A glutamate on one of the target's helices sits at the center of this site, ringed by antibody side chains. The target is a DUF3263 domain-containing protein from Bowdeniella nasicola, possibly a single domain of it, and the binder is an antibody Fv, numbered sequentially along each chain. All structures here, and all verdicts on whether a mutation helps binding, come from computation rather than experiment.

Target sequence: MGELSEVEQAMLRFESQYWRLAGAKERAIRETFDVTSTEYYLHLARLIDRPEAMAAHPMTVKKLLNERDSRARSRARRQRVDVNR

Starting design: VH: EVKLQQSGAELARPGTSVKLSCKASGYNFLEHSTQWIKQRPGQGLEWIGAVNANYELTRFSQKFKGKATLTADKSSSTAYMQLSSLSSEDSAVYFCARFPDYDDDDGYFTFAYWGQGTSVTVSA VL: DIVMTQSQKFMSTSIGDRVSITCKASQNIGKYLAWYQQKPGQSPKLLIYSASNRNTGVPDRFIGSESGTDFTLTISNMQSEDLADYFCQQSRSSPLAFGAGTKLELK

Here is the predicted structure of the unmutated complex.
């Protein structure tokens, strides 16, 4: 129950923007936050589950949670039927 | 054309502060962080830090924490560096530089666009 | 923190010579090494990025190469306008680090 740090606020602002190219996003993560993509996404995963993140950035957190759920649904569907979608 | 225009030379007394500016034009200031580099006469280059105006984040070399403060003004596309508690060791030319496009894998942390430099002289 | 070492501060050369300037990284930085040229009173000019790629407008006589953590800027057929300071810079991560520089001088 702390407020979000400046870095945590910046992470949610960063995710609120559209990143067309995954490679560009990865380079931006390293330049902006001085961490690897792996470290970033571990921190992000914890951050979007915190009530403080939903309170401060509801649209971004909802988007990220929906994307997580969509990936889980798509993965389960592919595992039942081995089709390229 | 991409341009970084730096403020004019500074003459300052020890113990005072100076604030340098770097005005960006010819590109979207919010899409590129601004880097700051120090060069003492006849010596090499030292990275001071960076300001990202879009995310309102700064990063610093450990050596310059407490010495330099980086800010940015989005409306004027200008980055600023304040140097505090000046001493003779702070006498140098200070450059700003634009960080490259993130979609350029080959240009990662490589600087093609530099300001012309601002000379700071600290003397009694 | 990554340290970049340019062991020679000065190198004497002649017009038309082949000269090689070296730079060593304190750890593996992959291809992420840049070379800059700087003349008195000017800002640095990017010559080489990604260890071996020439920046736009840089003459073919500037050649970057690498072997492990050792990096080399070679100037074939040295010209008078090539008399300058040369700096390497690791371009992999913060905090950025530059070599101390190598000044090319005429014999």
């Amino acid at each position: 129950m702390g407020e979000l740090s400046e870095v945590e606020q910046a992470m949610l602002r960063f995710e609120s923007q559209y990143w067309r190219l995954a490679g560009a996003k990865e380079r931006a993560i390293r330049e902006t936050f001085d961490v690897t993509s792996t470290e970033y996404y571990l921190h992000l995963a914890r951050l979007i589950d915190r009530p403080e993140a939903m309170a401060a950035h509801p649209m971004t957190v909802k988007k990220l949670l929906n994307e997580r759920d969509s990936r889980a649904r798509s993965r389960a569907r592919r595992q039942r039927v081995d089709v390229n979608r | 054309e991409v341009k970084l225009q730096q403020s004019g030379a500074e003459l300052a007394r020890p113990g005072t502060s100076v604030k340098l500016s770097c005005k960006a034009s010819g590109y979207n200031f919010l899409e590129h962080s601004t880097q700051w580099i120090k060069q003492r006469p006849g010596q090499g280059l030292e990275w001071i830090g960076a300001v990202n105006a879009n995310y309102e984040l700064t990063r610093f070399s450990q050596k310059f924490k407490g010495k330099a403060t980086l800010t940015a003004d989005k409306s004027s596309s200008t980055a600023y560096m304040q140097l505090s508690s000046l001493s003779s060791e702070d006498s140098a030319v200070y450059f700003c530089a634009r960080f490259p496009d993130y979609d350029d894998d080959d240009g990662y942390f490589t600087f093609a666009y530099w300001g012309q430099g601002t000379s700071v002289t600290v003397s009694a | 923190d990554i340290v970049m070492t340019q062991s020679q501060k000065f190198m004497s050369t002649s017009i038309g010579d082949r000269v090689s300037i070296t730079c060593k990284a304190s750890q593996n930085i992959g291809k992420y090494l840049a070379w800059y040229q700087q003349k008195p009173g000017q800002s640095p000019k990017l010559l080489i990025y990604s260890a071996s790629n020439r920046n736009t407008g840089v003459p073919d006589r500037f050649i970057g190469s690498e072997s492990g953590t050792d990096f080399t800027l070679t100037i074939s057929n040295m010209q008078s306008e090539d008399l300058a300071d040369y700096f390497c810079q690791q371009s992999r991560s913060s905090p950025l680090a530059f070599g101390a520089g190598t000044k090319l001088e005429l014999k």

That glutamate is E31. At the start, heavy-chain S33, Q35 and Y102 hydrogen-bond to it, R59 forms a salt bridge with it, and F99 and F109 rest against it. To one side, CDR-H2 covers target V7, A10, R13 and F14; to the other, CDR-H3 meets target R27 and R30. Each round mutates the parent sequence, the best design so far.

Round 1 combines heavy-chain N52->K/F109->Y with light-chain S94->I, and predicted affinity is lower. The CDR-H2 lysine gains a salt bridge to target E31 and a hydrogen bond to T32, but heavy-chain Q35 and R59 lose their hydrogen bond and salt bridge to E31, so it may simply displace existing partners. Y109 keeps the phenylalanine's contact, while I94 loses a faint one with target D34.

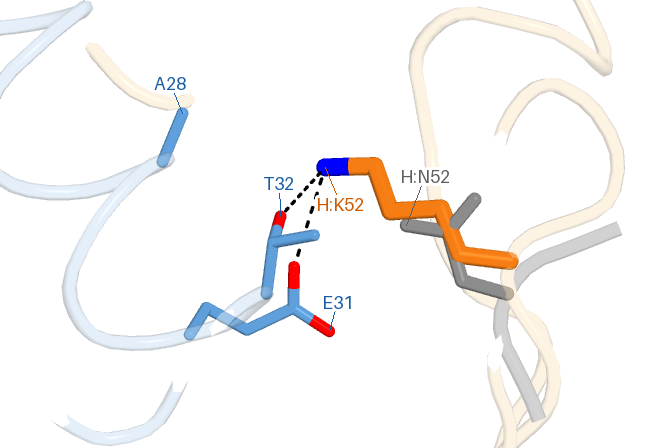
Heavy-chain N52->K near target A28, E31 and T32, with the old side chain gray, the new one orange and target residues blue. Dashes in these pictures mark polar contacts in a single prediction; the text counts only contacts that most of the models share.

In round 2, heavy-chain D105->E/Y108->F is computed to be favorable. In CDR-H3, E105 still lies against target R27, though without the aspartate's salt bridge. F108 keeps R27 and R30 and adds E31, perhaps settling better against their aliphatic stems without a hydroxyl. Neither mutation can be credited alone, and both enter the parent sequence.

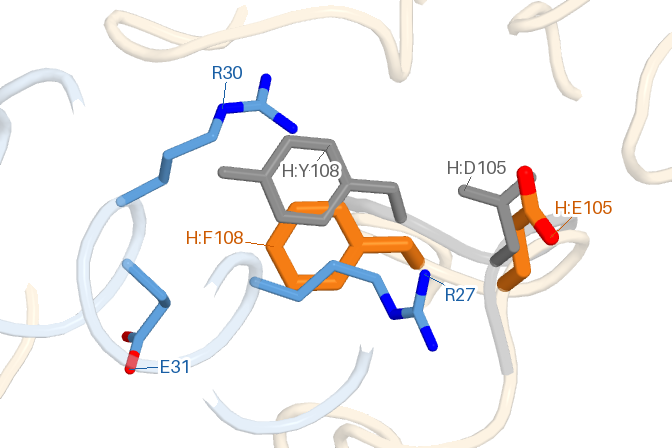
Heavy-chain D105->E/Y108->F with target R27, R30 and E31.

Round 3, heavy-chain L57->G/Y102->W, is far inferior by the score, and no reliable complex emerges. Glycine removes the leucine that covered hydrophobic target V7, A10 and F33. Tryptophan is bulkier than Y102, which fitted against target W19, A24 and A28, and lacks its hydroxyl for bonding to E31. Either change could be responsible.

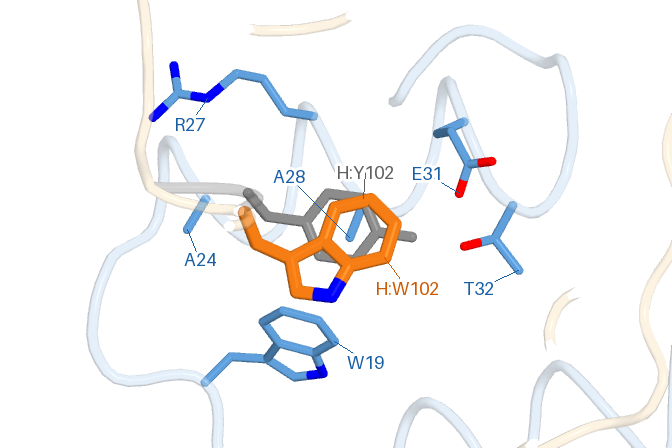
Heavy-chain Y102->W overlaid on the parent's pose, among target W19, A24, R27, A28, E31 and T32.

With heavy-chain F99->W/F108->Y and light-chain S94->D in round 4, predicted affinity is much lower. The binding mode is uncertain, leaving only the old contacts to reason from. Tryptophan may crowd target E31, position 108 regains its hydroxyl, and the aspartate puts a negative charge near target D34.

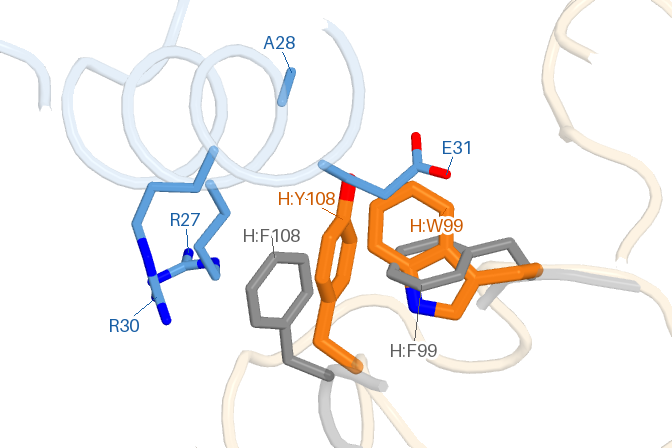
Heavy-chain F99->W/F108->Y overlaid on the parent's pose, with target R27, A28, R30 and E31.

Round 5 makes one mutation, light-chain R92->L, which is computed to be strongly unfavorable. This CDR-L3 arginine hydrogen-bonds through its backbone to target R30. Leucine has the same backbone atoms, yet the model cannot place the variant with confidence, so the contacts do not explain the result.

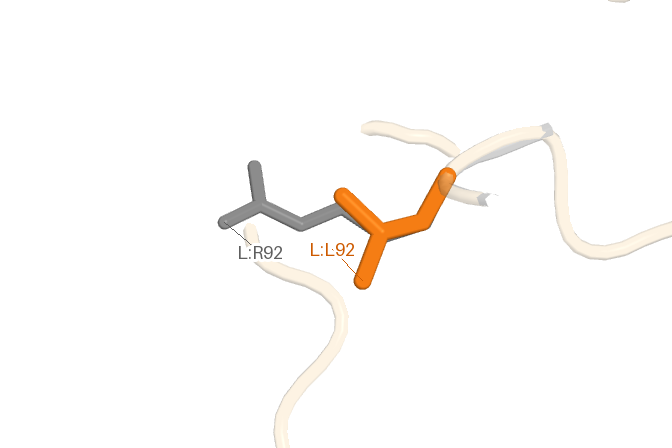
Light-chain R92->L overlaid on the parent's pose, with no target residue near enough to draw.

Heavy-chain N54->D with light-chain R92->F, in round 6, is also far inferior by the score. The aspartate turns a glancing contact with target R13 into a salt bridge. However, F92 loses the backbone bond to target R30, and heavy-chain Y102 slips off target A24. Together with round 5, this suggests that the arginine helps hold its loop in position.

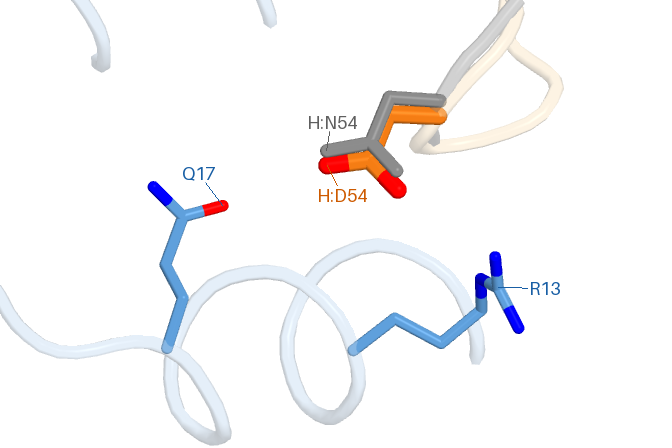
Heavy-chain N54->D with target R13 and Q17.

Predicted affinity is much lower for round 7, heavy-chain F99->Y. The phenylalanine rested against target E31, whereas the tyrosine only grazes it. In this parent sequence, the added hydroxyl may be hard to accommodate beside an already surrounded glutamate.

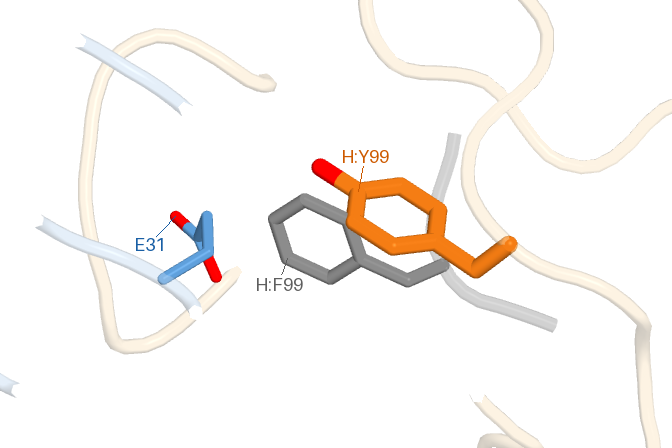
Heavy-chain F99->Y beside target E31.

Round 8, heavy-chain F108->D, is computed to be highly unfavorable and yields no trustworthy pose. An acid might seem suited to target R27 and R30, but it gives up the ring that lay across them and brings a like charge toward E31. Nonpolar surface seems more useful here than charge.

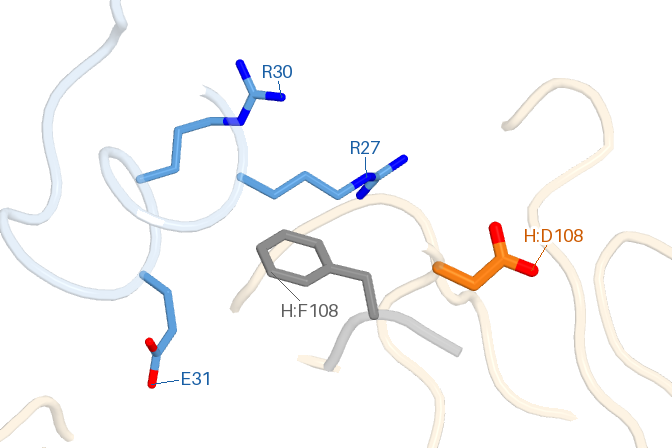
Heavy-chain F108->D with target R27, R30 and E31.

In round 9, heavy-chain Y102->G leaves predicted affinity far lower, with the complex unresolved. Glycine removes both the ring that met target W19, A24 and A28 and the hydrogen bond to E31. It may also loosen the backbone that bonded to target R27. This isolated mutation points to Y102 as an anchor.

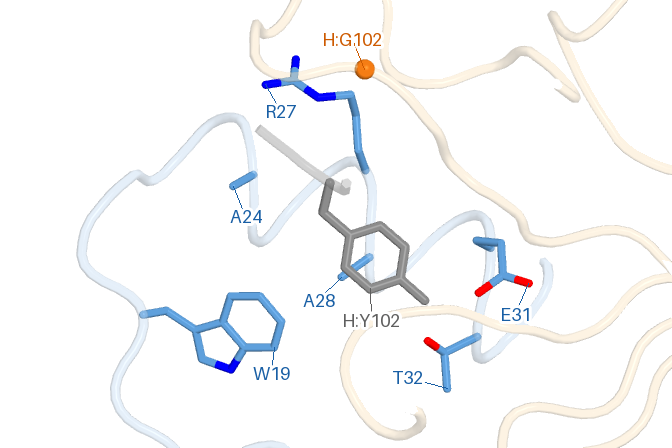
Heavy-chain Y102->G overlaid on the parent's pose, among target W19, A24, R27, A28, E31 and T32.

Round 10 brings heavy-chain D104->G/F109->L, inferior by the score by a wide margin. No dependable pose is found. D104 had no lasting target contact, but glycine could make CDR-H3 more flexible, while leucine replaces the flat ring that lay against target E31.

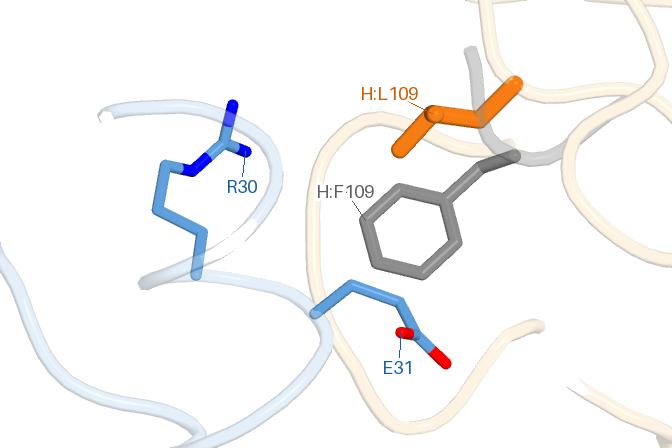
Heavy-chain F109->L overlaid on the parent's pose, with target R30 and E31.

Heavy-chain N52->F, in round 11, is computed to be very unfavorable. The ring presses against target E31 and T32, which asparagine only brushed, and neighboring CDR-H2 residues gain contacts. Yet heavy-chain Q35 loses its bond to E31, and Y102 loses target W19 and A24. As with lysine in round 1, a larger residue here appears to disturb the arrangement around the glutamate.

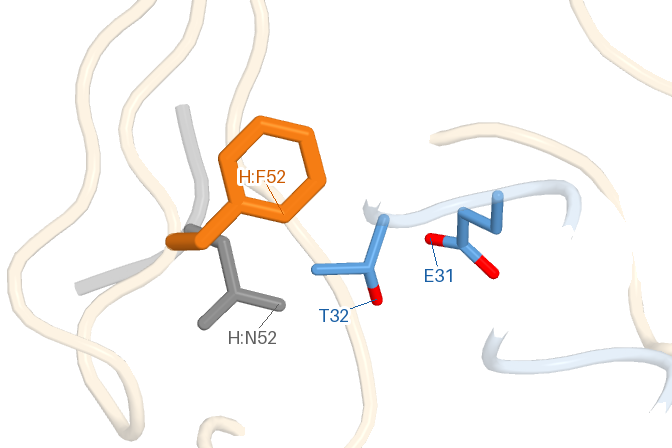
Heavy-chain N52->F with target E31 and T32.

For round 12, heavy-chain Y55->F/F99->Y/A112->H, predicted affinity is higher. F55 keeps target R13 and F14, gives up T32, and trades a hydrogen bond to Q17 for packing against Q17 and W19. Heavy-chain N54 now bonds to Q17 instead, while E56 reaches target R13 and L57 reaches target E6.

Y99, which fared badly alone in round 7, now sits against target E31, and H112 makes no steady contact. A mutation's effect evidently can depend on its companions, though their shares cannot be separated here. All three are carried forward.

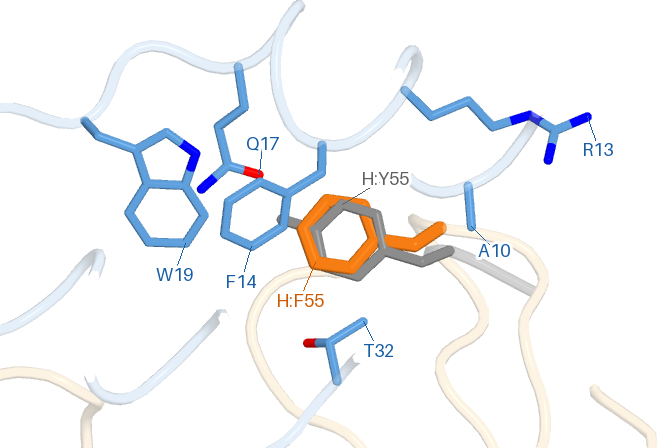
Heavy-chain Y55->F among target A10, R13, F14, Q17, W19 and T32.

Round 13, heavy-chain F108->W, is markedly inferior by the score. The larger ring shifts from target R27 to R30 while staying on E31. Heavy-chain T58 gains hydrogen bonds to target E6, but S33 and Q35 both lose theirs to E31, and F55 leaves target W19. The extra bulk probably pushes the antibody out of register.

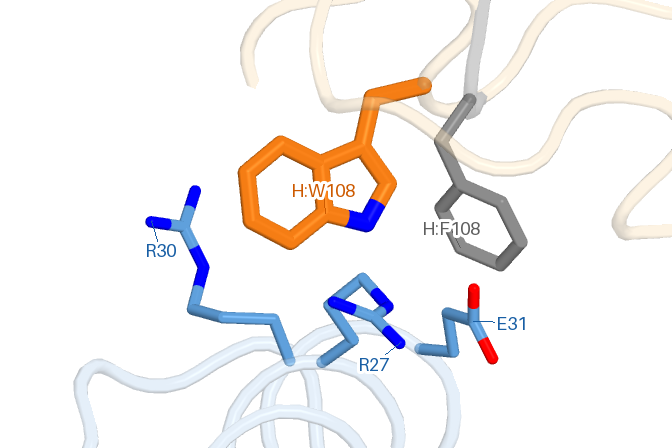
Heavy-chain F108->W with target R27, R30 and E31, the old binder overlaid on the new pose.

In round 14, heavy-chain F55->H is computed to be sharply unfavorable, and the antibody's placement becomes uncertain. Histidine keeps a ring but is more polar, which may suit it poorly to target F14, W19 and the stem of R13, where phenylalanine lay.

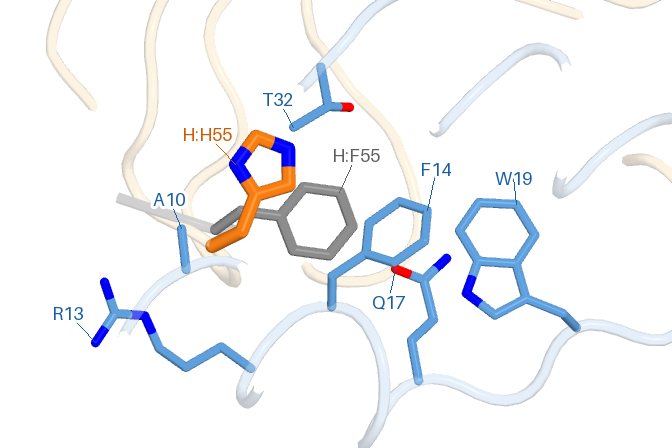
Heavy-chain F55->H among target A10, R13, F14, Q17, W19 and T32.

Round 15 tries heavy-chain S33->G/L57->M/F109->M, and predicted affinity is lower. G33, in CDR-H1, still bonds to target E31, now through its backbone. M57 keeps the hydrophobic patch but loses target E6, and M109 only skims R30, where phenylalanine covered both R30 and E31. Heavy-chain F55 and E56 also lose contacts, so the interface seems to loosen in several places.

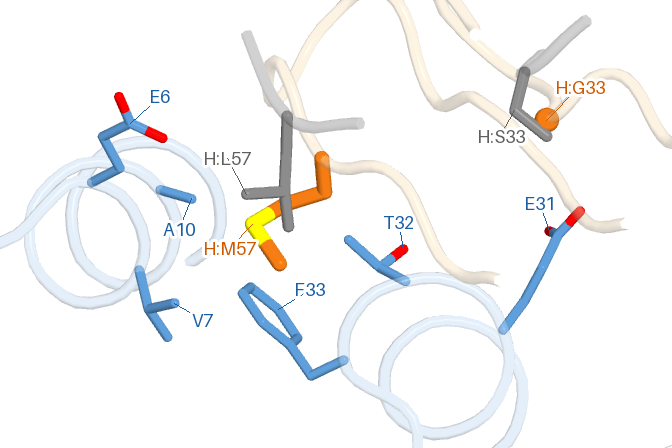
Heavy-chain S33->G/L57->M with target E6, V7, A10, E31, T32 and F33.

Heavy-chain T58->E/Y102->K, in round 16, is far inferior by the score and gives no credible complex. Lysine could in principle pair with target E31, but it lacks the tyrosine's ring and sits near target R27. The new glutamate, replacing a threonine in faint contact with target E6, may add further repulsion.

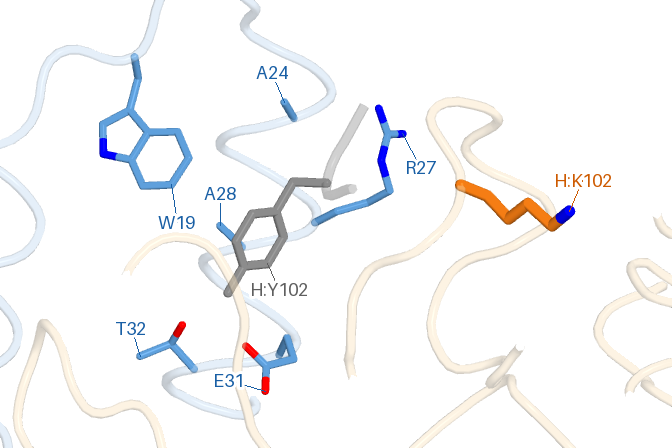
Heavy-chain Y102->K overlaid on the parent's pose, among target W19, A24, R27, A28, E31 and T32.

Round 17, heavy-chain F55->V, is computed to be favorable and is kept. Valine gives up target Q17 and W19, retains F14 and R13, including the backbone hydrogen bond, and adds A10. Set beside histidine, this suggests that the position needs nonpolar character rather than a ring, and that a compact side chain can nestle against the helix.

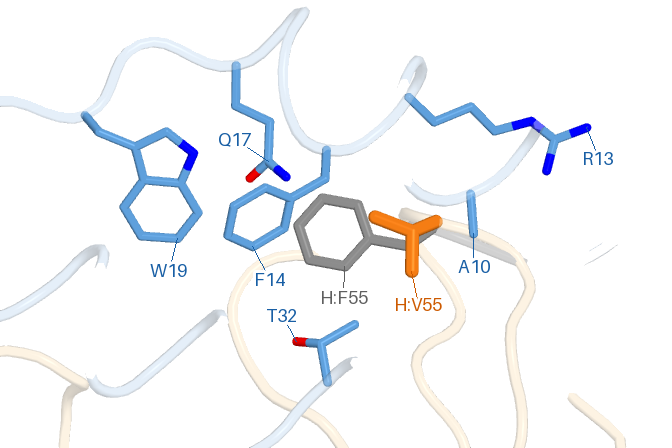
Heavy-chain F55->V among target A10, R13, F14, Q17, W19 and T32.

This variant is the best overall. It carries heavy-chain Y55->V/F99->Y/D105->E/Y108->F/A112->H, its interface is modelled with confidence, and its predicted affinity is much higher than that of the starting design.

Final design: VH: EVKLQQSGAELARPGTSVKLSCKASGYNFLEHSTQWIKQRPGQGLEWIGAVNANVELTRFSQKFKGKATLTADKSSSTAYMQLSSLSSEDSAVYFCARYPDYDDEDGFFTFHYWGQGTSVTVSA VL: DIVMTQSQKFMSTSIGDRVSITCKASQNIGKYLAWYQQKPGQSPKLLIYSASNRNTGVPDRFIGSESGTDFTLTISNMQSEDLADYFCQQSRSSPLAFGAGTKLELK

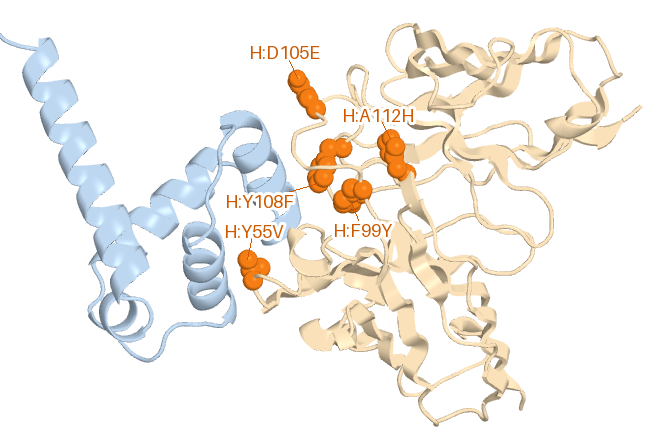
The whole final complex, with the target pale blue, the binder pale orange and side chains that differ from the start as orange spheres.

The predictions favor a binder that keeps target E31 hydrogen-bonded to heavy-chain S33, Q35 and Y102, with aromatic rings at 99 and 109 alongside. Tyrosine at 102 also covers target W19, A24 and A28, and every variant replacing it fares much worse. Phenylalanine suits heavy-chain 108, against target R27 and E31, and light-chain 92 is best left as arginine.

On the CDR-H2 side, the predictions favor nonpolar side chains: valine at 55 against target A10, R13 and F14, and leucine at 57 over V7, A10 and F33. Polar residues line the rim, with heavy-chain N54, E56 and R59 meeting target Q17, R13 and D34 respectively.

They disfavor extra bulk at heavy-chain 52 or 108, histidine at 55 and aspartate at 108. Above all, they disfavor new contacts, salt bridges included, that come at the expense of the hydrogen bonds around target E31.